The binder covered a largely helical surface on a helix-turn-helix type 11 domain-containing protein from Aliarcobacter cryaerophilus. An arginine-rich helix ran through the site, with hydrophobic strand residues on one side and a helix end and loop on the other. The binder was a nanobody, numbered here sequentially along its chain, as was the target.

Target sequence: MEHDKLATRLSLIIYKLNQGERLTIESLAHEFGVSRRTIERDMARFSYFDIKKEGKEFFLDEIAVGKLNFDDIKNFAIFSGIKSLFPSLTNQFLK

Starting nanobody: QVQLVQSGGGLVQAGGSLRLSCAASVRLSNLLAMGWYRQAPGKQRELVADIFPYGIINYADSGKGRFTISRDNAKNTVYLQMNRLKPEDTAVYYCHAESFDIDGGGAWGQGTQVTVSS

Modelled complex:
């Protein structure tokens, strides 16, 4: 399903951010084989998290790195309008 | 459910300027993106500019350097400043808002005519 592809991509981006990676729209678009606009939409969804932007780089607030938990992912899904994907997103994130 | 109300169109001579406004019925932070599209007679509706969180802005080539998209969060309003207008810019301009809901659609404003006379 198209929702499964979205959930997988969002989960992998959240995973990278929670590992402390600094990401760019360009690198993510290349990695996932999607348009820049697709990644721009993804990053808009992550406005729920305290994502910082420095130049072209996005990264999770230093105090939040490694600390995202189940409730954080649930609240993200509700805020981002993707609550129907919640079980799938949680499983992929925790892997 | 999001309502978008447009204003600011009209008739202008080539080389002139117009500012289009689009007021949303919700806070702009509750929207994934907002943008401006236009449609000339016999043509497909095309993106003019859009704005995303984090200050990310995209412009179509046709208006790049002449058009500026901006937003005022306090007024829940997005603007399109159009300078050095050309007759080729004549079209109905539509405001568009994209929601976060993956099962929901976007919302469109009612459209406003922009006519640029030579």
């Amino acid at each position: 399903m198209e929702h499964d592809k979205l959930a997988t991509r969002l989960s992998l981006i959240i995973y990278k951010l929670n590992q402390g990676e600094r990401l760019t729209i360009e690198s993510l678009a290349h990695e996932f084989g999607v348009s820049r606009r697709t990644i721009e939409r993804d990053m808009a969804r992550f406005s729920y998290f305290d994502i910082k932007k420095e130049g072209k780089e996005f990264f999770l607030d230093e105090i939040a790195v490694g600390k995202l938990n189940f409730d954080d992912i649930k609240n993200f899904a509700i805020f981002s309008g993707i609550k129907s994907l919640f079980p799938s997103l949680t499983n992929q994130f925790l892997k | 459910q999001v309502q978008l109300v447009q204003s600011g169109g009209g008739l202008v001579q080539a080389g002139g300027s117009l500012r289009l406004s689009c007021a949303a019925s919700v806070r702009l932070s509750n929207l994934l993106a907002m943008g401006w599209y236009r449609q000339a007679p016999g043509k497909q509706r095309e993106l003019v500019a859009d704005i995303f969180p984090y200050g990310i802005i995209n412009y179509a080539d046709s208006g790049k350097g002449r058009f500026t998209i901006s937003r005022d969060n306090a007024k829940n309003t997005v603007y399109l400043q159009m300078n050095r207008l050309k007759p080729e810019d004549t079209a109905v301009y539509y405001c568009h808002a994209e929601s976060f809901d993956i099962d929901g659609g976007g919302a469109w404003g009612q459209g406003t005519q922009v006519t640029v006379s030579s």

Every structure was computed, and each gain, loss or preservation of binding was judged by calculation rather than measurement.

Initially, the binder's D50 and E98 formed salt bridges with target R37 and R41. Binder L32, F52 and P53 lay along the same helix, Y54 reached the strands, and F100 and I102 lay toward target S80. Each trial modified the reference, meaning the best design up to that point.

## Trial 1: F52M and D103N

If tested, F52M with D103N was predicted to come out ahead of the starting design. In CDR2, flexible M52 kept the phenylalanine's contacts with target E40 and R41 and added A44. In CDR3, D103 had only grazed target H3, whereas N103 hydrogen-bonded to the backbone of target G81. Binder Y54 and I102 also gained hydrogen bonds to the target backbone, although some packing was lost elsewhere. Neither mutation could be credited alone, and both entered the reference.

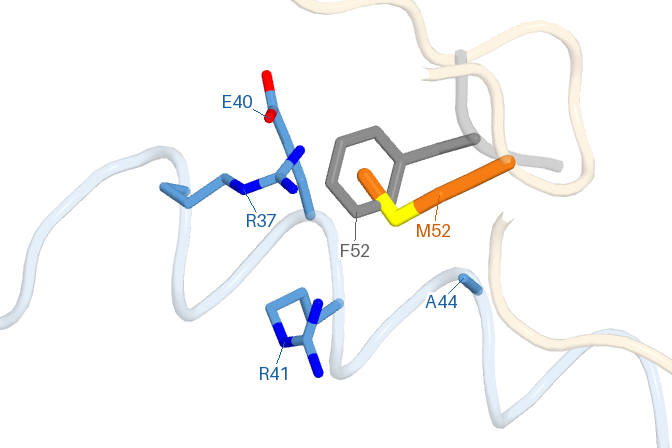
F52M beside target R37, E40, R41 and A44, with the old side chain gray, the new one orange and target residues blue. Here and below, any dashes link polar atoms that lie close in one sampled model; some don't hold up in repeat predictions, and the text doesn't count them.

## Trial 2: M52W and E98Y

For M52W with E98Y, the computed effect on binding was strongly unfavorable. No reliable bound structure emerged. Both original side chains had met target R41, so a bulky tryptophan may have crowded that arginine while tyrosine removed the charge paired with it.

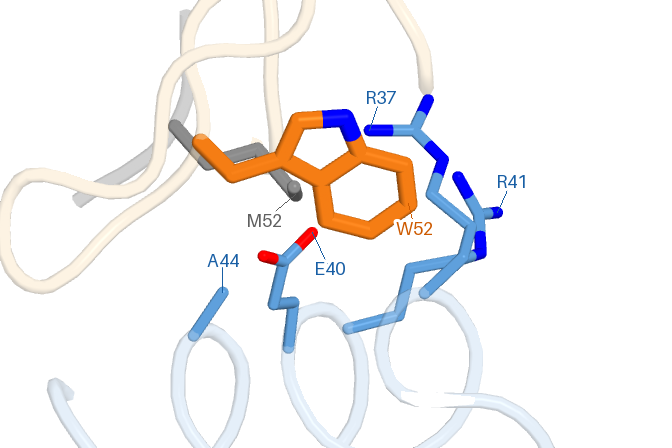
M52W laid onto the reference pose, with target R37, E40, R41 and A44.

## Trial 3: L32W and I102H

L32W with I102H was expected to weaken binding greatly, and the complex could not be modelled with confidence. L32, in CDR1, had rested against target A44 and R45, perhaps leaving little room for tryptophan. I102 had contacted target H3, L6, G81 and I82, a partly hydrophobic patch that might suit polar histidine poorly.

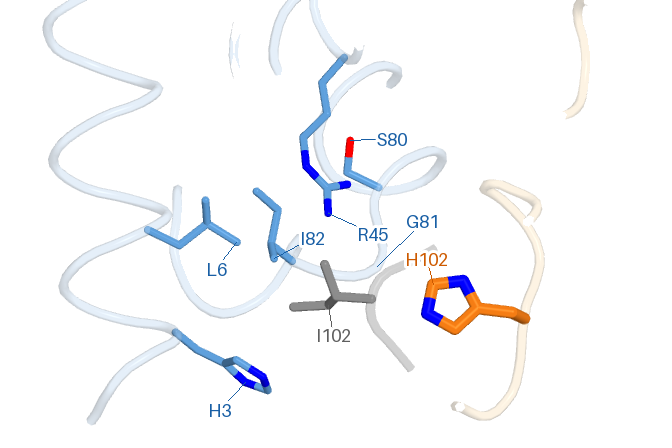
I102H superimposed on the reference pose, near target H3, L6, R45, S80, G81 and I82.

## Trial 4: L32Y and F100L

The likely effect of L32Y with F100L was much weaker predicted binding. The binder's placement became uncertain. Both original residues had leaned on target R45, and F100 also on F79. Enlarging one while shortening the other may have spoiled their shared fit around the arginine.

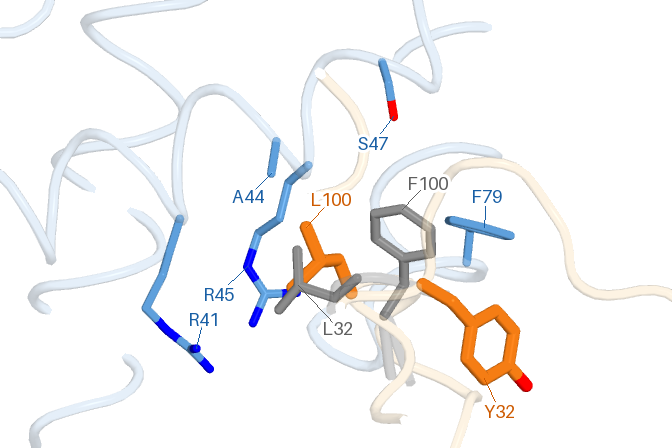
F100L and L32Y laid onto the reference pose, with target R41, A44, R45, S47 and F79.

## Trial 5: F100Y and D101E

F100Y with D101E made the binder inferior to the reference in predicted binding. Y100 added hydrogen bonds to target S47 and the A44 backbone, and E101 settled against target G81, which the aspartate had only brushed. However, binder I102 and N103 lost their hydrogen bonds to target S80 and G81, and M52 left A44. The new bonds apparently did not repay those losses.

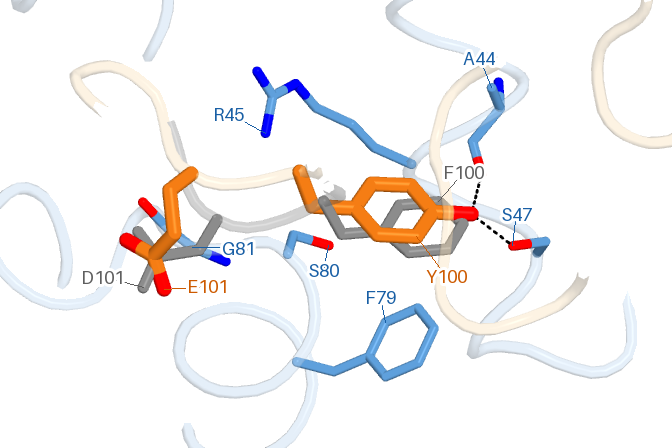
F100Y and D101E among target A44, R45, S47, F79, S80 and G81.

## Trial 6: Y54F and N58H

With Y54F and N58H present, modelled binding appeared enhanced. F54 gave up the tyrosine's hydrogen bond to the target I51 backbone and its contact with K53, but kept M43, S47, I51 and F58 and gained F46. A plain aromatic ring plausibly suited this mostly nonpolar pocket, since burying a hydroxyl costs it its water partners. Binder position 58 only skirted target R37 before and after, though its contribution could not be excluded. Both mutations were carried forward.

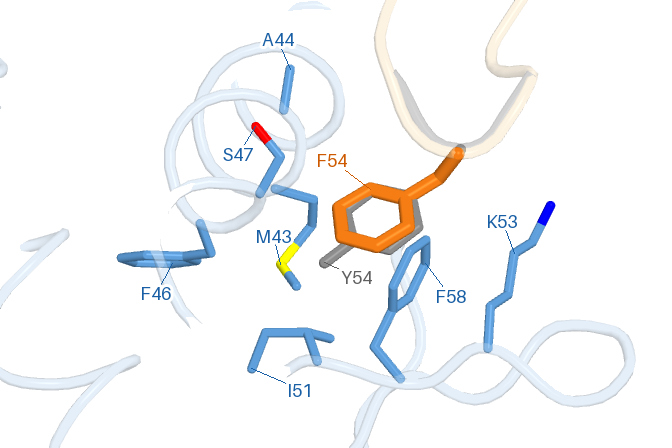
Y54F amid target M43, A44, F46, S47, I51, K53 and F58.

## Trial 7: D50N and F54S

In a test, D50N with F54S would be expected to fall far behind the reference. No dependable complex was obtained. Asparagine lacked the charge for the salt bridge with target R37, and serine was probably too small and polar to fill the pocket F54 had occupied.

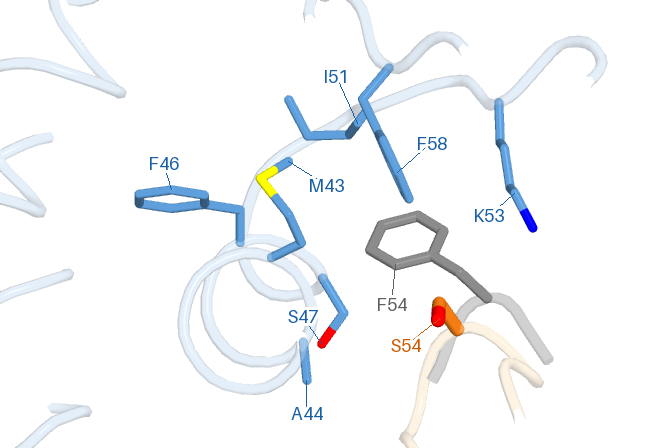
F54S placed on the reference pose, with target M43, A44, F46, S47, I51, K53 and F58.

## Trial 8: L32Y and F54Y

The predicted effect of L32Y with F54Y was highly unfavorable, with no convincing bound arrangement. Tyrosine had occupied binder position 54 in earlier well-defined complexes, so suspicion fell mainly on Y32. As in trials 3 and 4, an aromatic ring may have been too large beside target A44 and R45.

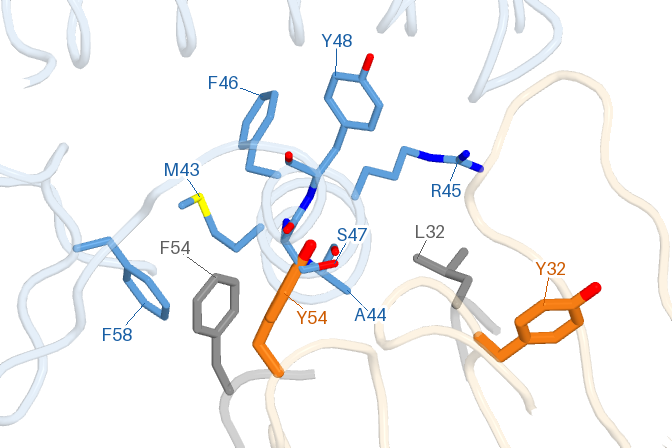
F54Y and L32Y laid onto the reference pose, near target M43, A44, R45, F46, S47, Y48 and F58.

## Trial 9: P53L and I102E

P53L with I102E was expected to weaken binding severely, and the docking was unresolved. P53 had sat against target A44 and S47, where its ring may also have shaped CDR2. Glutamate brought a charge to the position where I102 had met target L6 and I82, a potentially costly burial.

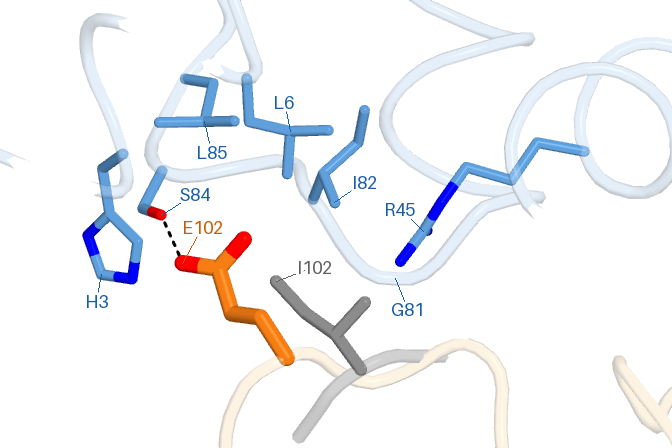
I102E with target H3, L6, R45, G81, I82, S84 and L85.

## Trial 10: L32Q and F54V

Under L32Q and F54V, binding was predicted to become much weaker. Q32 abandoned the leucine's contacts with target A44 and R45 for R41, hydrogen-bonding to its backbone. V54 remained in the pocket but no longer reached target F46. Lost nonpolar packing at both sites probably outweighed the new bond.

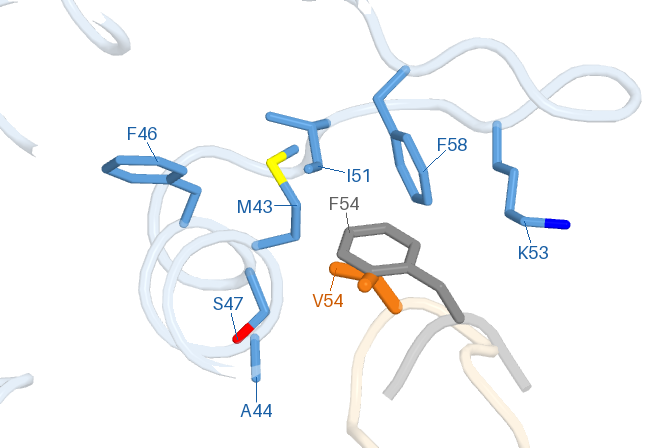
F54V beside target M43, A44, F46, S47, I51, K53 and F58.

## Trial 11: L32N and F54Y

In computed binding, L32N with F54Y left the binder far inferior to the reference. N32 also exchanged target A44 and R45 for R41, and binder M52 lost A44. Y54 hydrogen-bonded to the backbones of target F46 and S47 but stopped packing against F46. Polar replacements for L32 thus seemed no more suitable than aromatic ones, though none was tried alone.

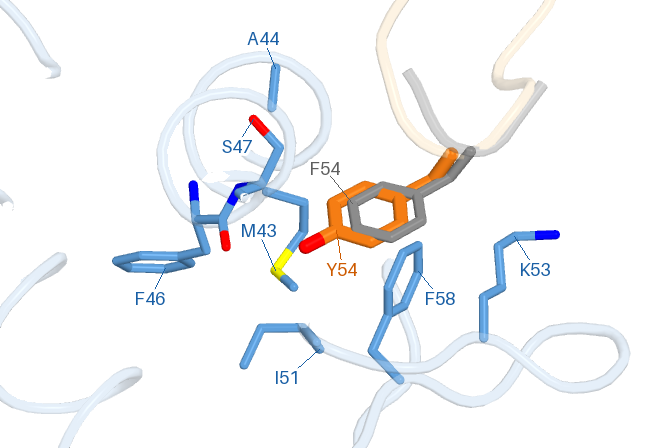
F54Y with target M43, A44, F46, S47, I51, K53 and F58.

## Trial 12: F54I and E98A

In the presence of F54I and E98A, predicted binding appeared diminished. Isoleucine was hydrophobic, yet it lost the ring's contacts with target M43 and F46, and A98 could form no salt bridge with target R41. Binder I56 picked up target M43 and A44, and binder L47 reached R37, perhaps softening the loss.

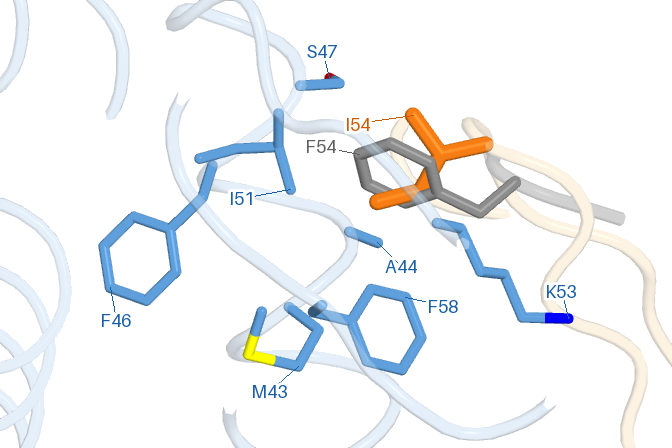
F54I among target M43, A44, F46, S47, I51, K53 and F58.

## Trial 13: A33V and F100M

Put to the test, A33V with F100M should, by prediction, finish ahead of the reference. M100 preserved the packing against target R45 and F79 and the backbone hydrogen bond to R45, and added A44. V33 lightly touched target R37 and R41, where alanine had made no lasting contact. Binder L32, M52 and F54 gained target R41, R37 and A44, respectively, suggesting closer seating along the helix. The pair joined the reference, their separate contributions unknown.

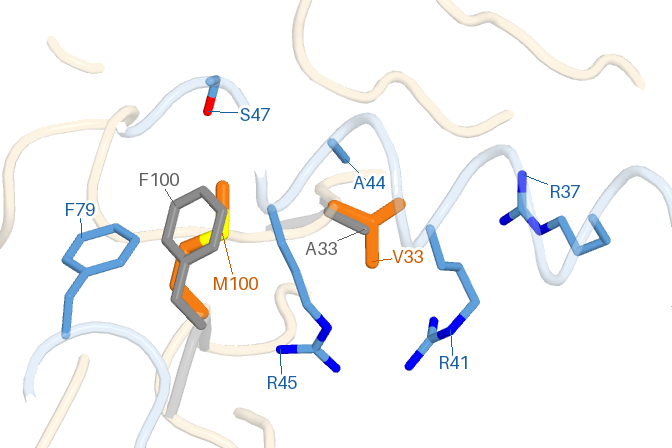
F100M and A33V near target R37, R41, A44, R45, S47 and F79.

## Trial 14: P53Y and E98N

The calculated effect of P53Y with E98N was sharply unfavorable, and no trustworthy pose was found. Asparagine forfeited the salt bridge with target R41. Because E98A had still permitted a defined complex, crowding by Y53 against target A44 and S47 was a plausible further cause.

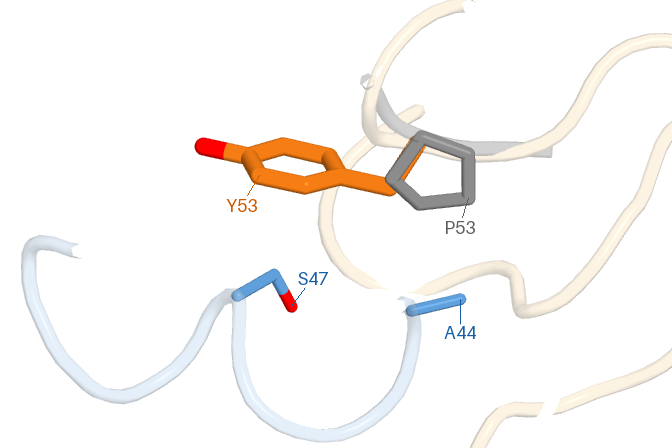
P53Y beside target A44 and S47.

## Trial 15: N30G and D50A

N30G with D50A was expected to impair binding greatly. The binder again lacked a credible position. N30 had scarcely met target F79, so losing the salt bridge from D50 to target R37 was the likelier cause, although glycine could have loosened CDR1.

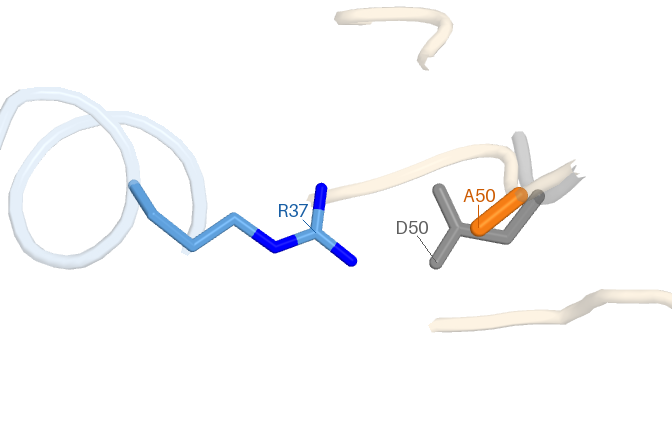
D50A laid onto the reference pose, with target R37.

## Trial 16: N30A and D101N

The likely result of N30A with D101N was computed binding neither appreciably stronger nor weaker. A30 lost a marginal contact with target F79. N101 turned the aspartate's glancing contacts into hydrogen bonds to the backbones of target I78 and F79 and packing against S80, while binder F54 lost target A44. These changes may have offset each other, and the reference stood.

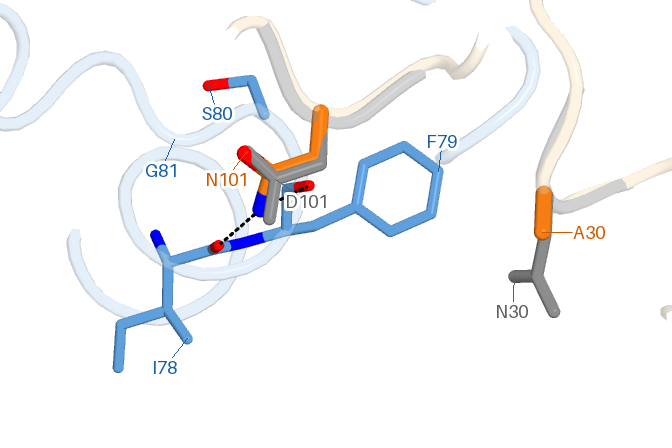
D101N and N30A with target I78, F79, S80 and G81.

## The resulting design

The best design came from trial 13 and carried A33V, F52M, Y54F, N58H, F100M and D103N. Its predicted binding was far better than that of the start, and its interface was modelled with confidence.

Final nanobody: QVQLVQSGGGLVQAGGSLRLSCAASVRLSNLLVMGWYRQAPGKQRELVADIMPFGIIHYADSGKGRFTISRDNAKNTVYLQMNRLKPEDTAVYYCHAESMDINGGGAWGQGTQVTVSS

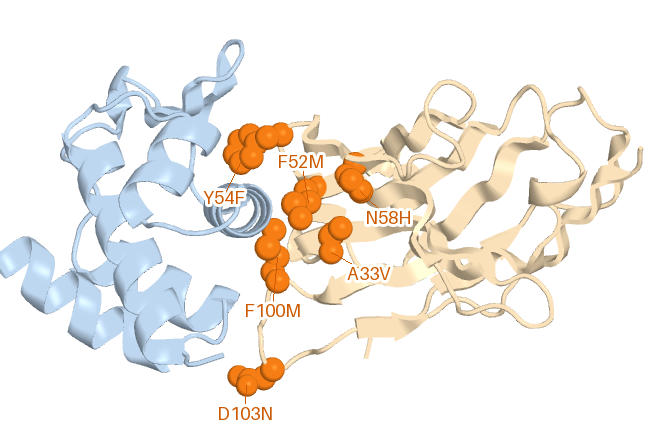
The whole final complex, with the target pale blue, the binder pale orange and side chains that differ from the start as orange spheres.

Although mutations always came in pairs, the predictions favored a consistent pattern: acidic binder residues at 50 and 98 opposite target R37 and R41, and phenylalanine at 54 in the pocket lined by target M43, F46, I51 and F58. Along the helix around target A44, they favored leucine at binder position 32, proline at 53 and flexible methionines at 52 and 100. Nonpolar I102 suited the patch near target I82, with its backbone bonded to S80.

They disfavored designs that neutralized either acid, shrank the binder's F54, added bulk at 32, 52 or 53, or put polar side chains at 32 or 102. Extra hydrogen bonds did not reliably help, especially where close nonpolar packing was given up.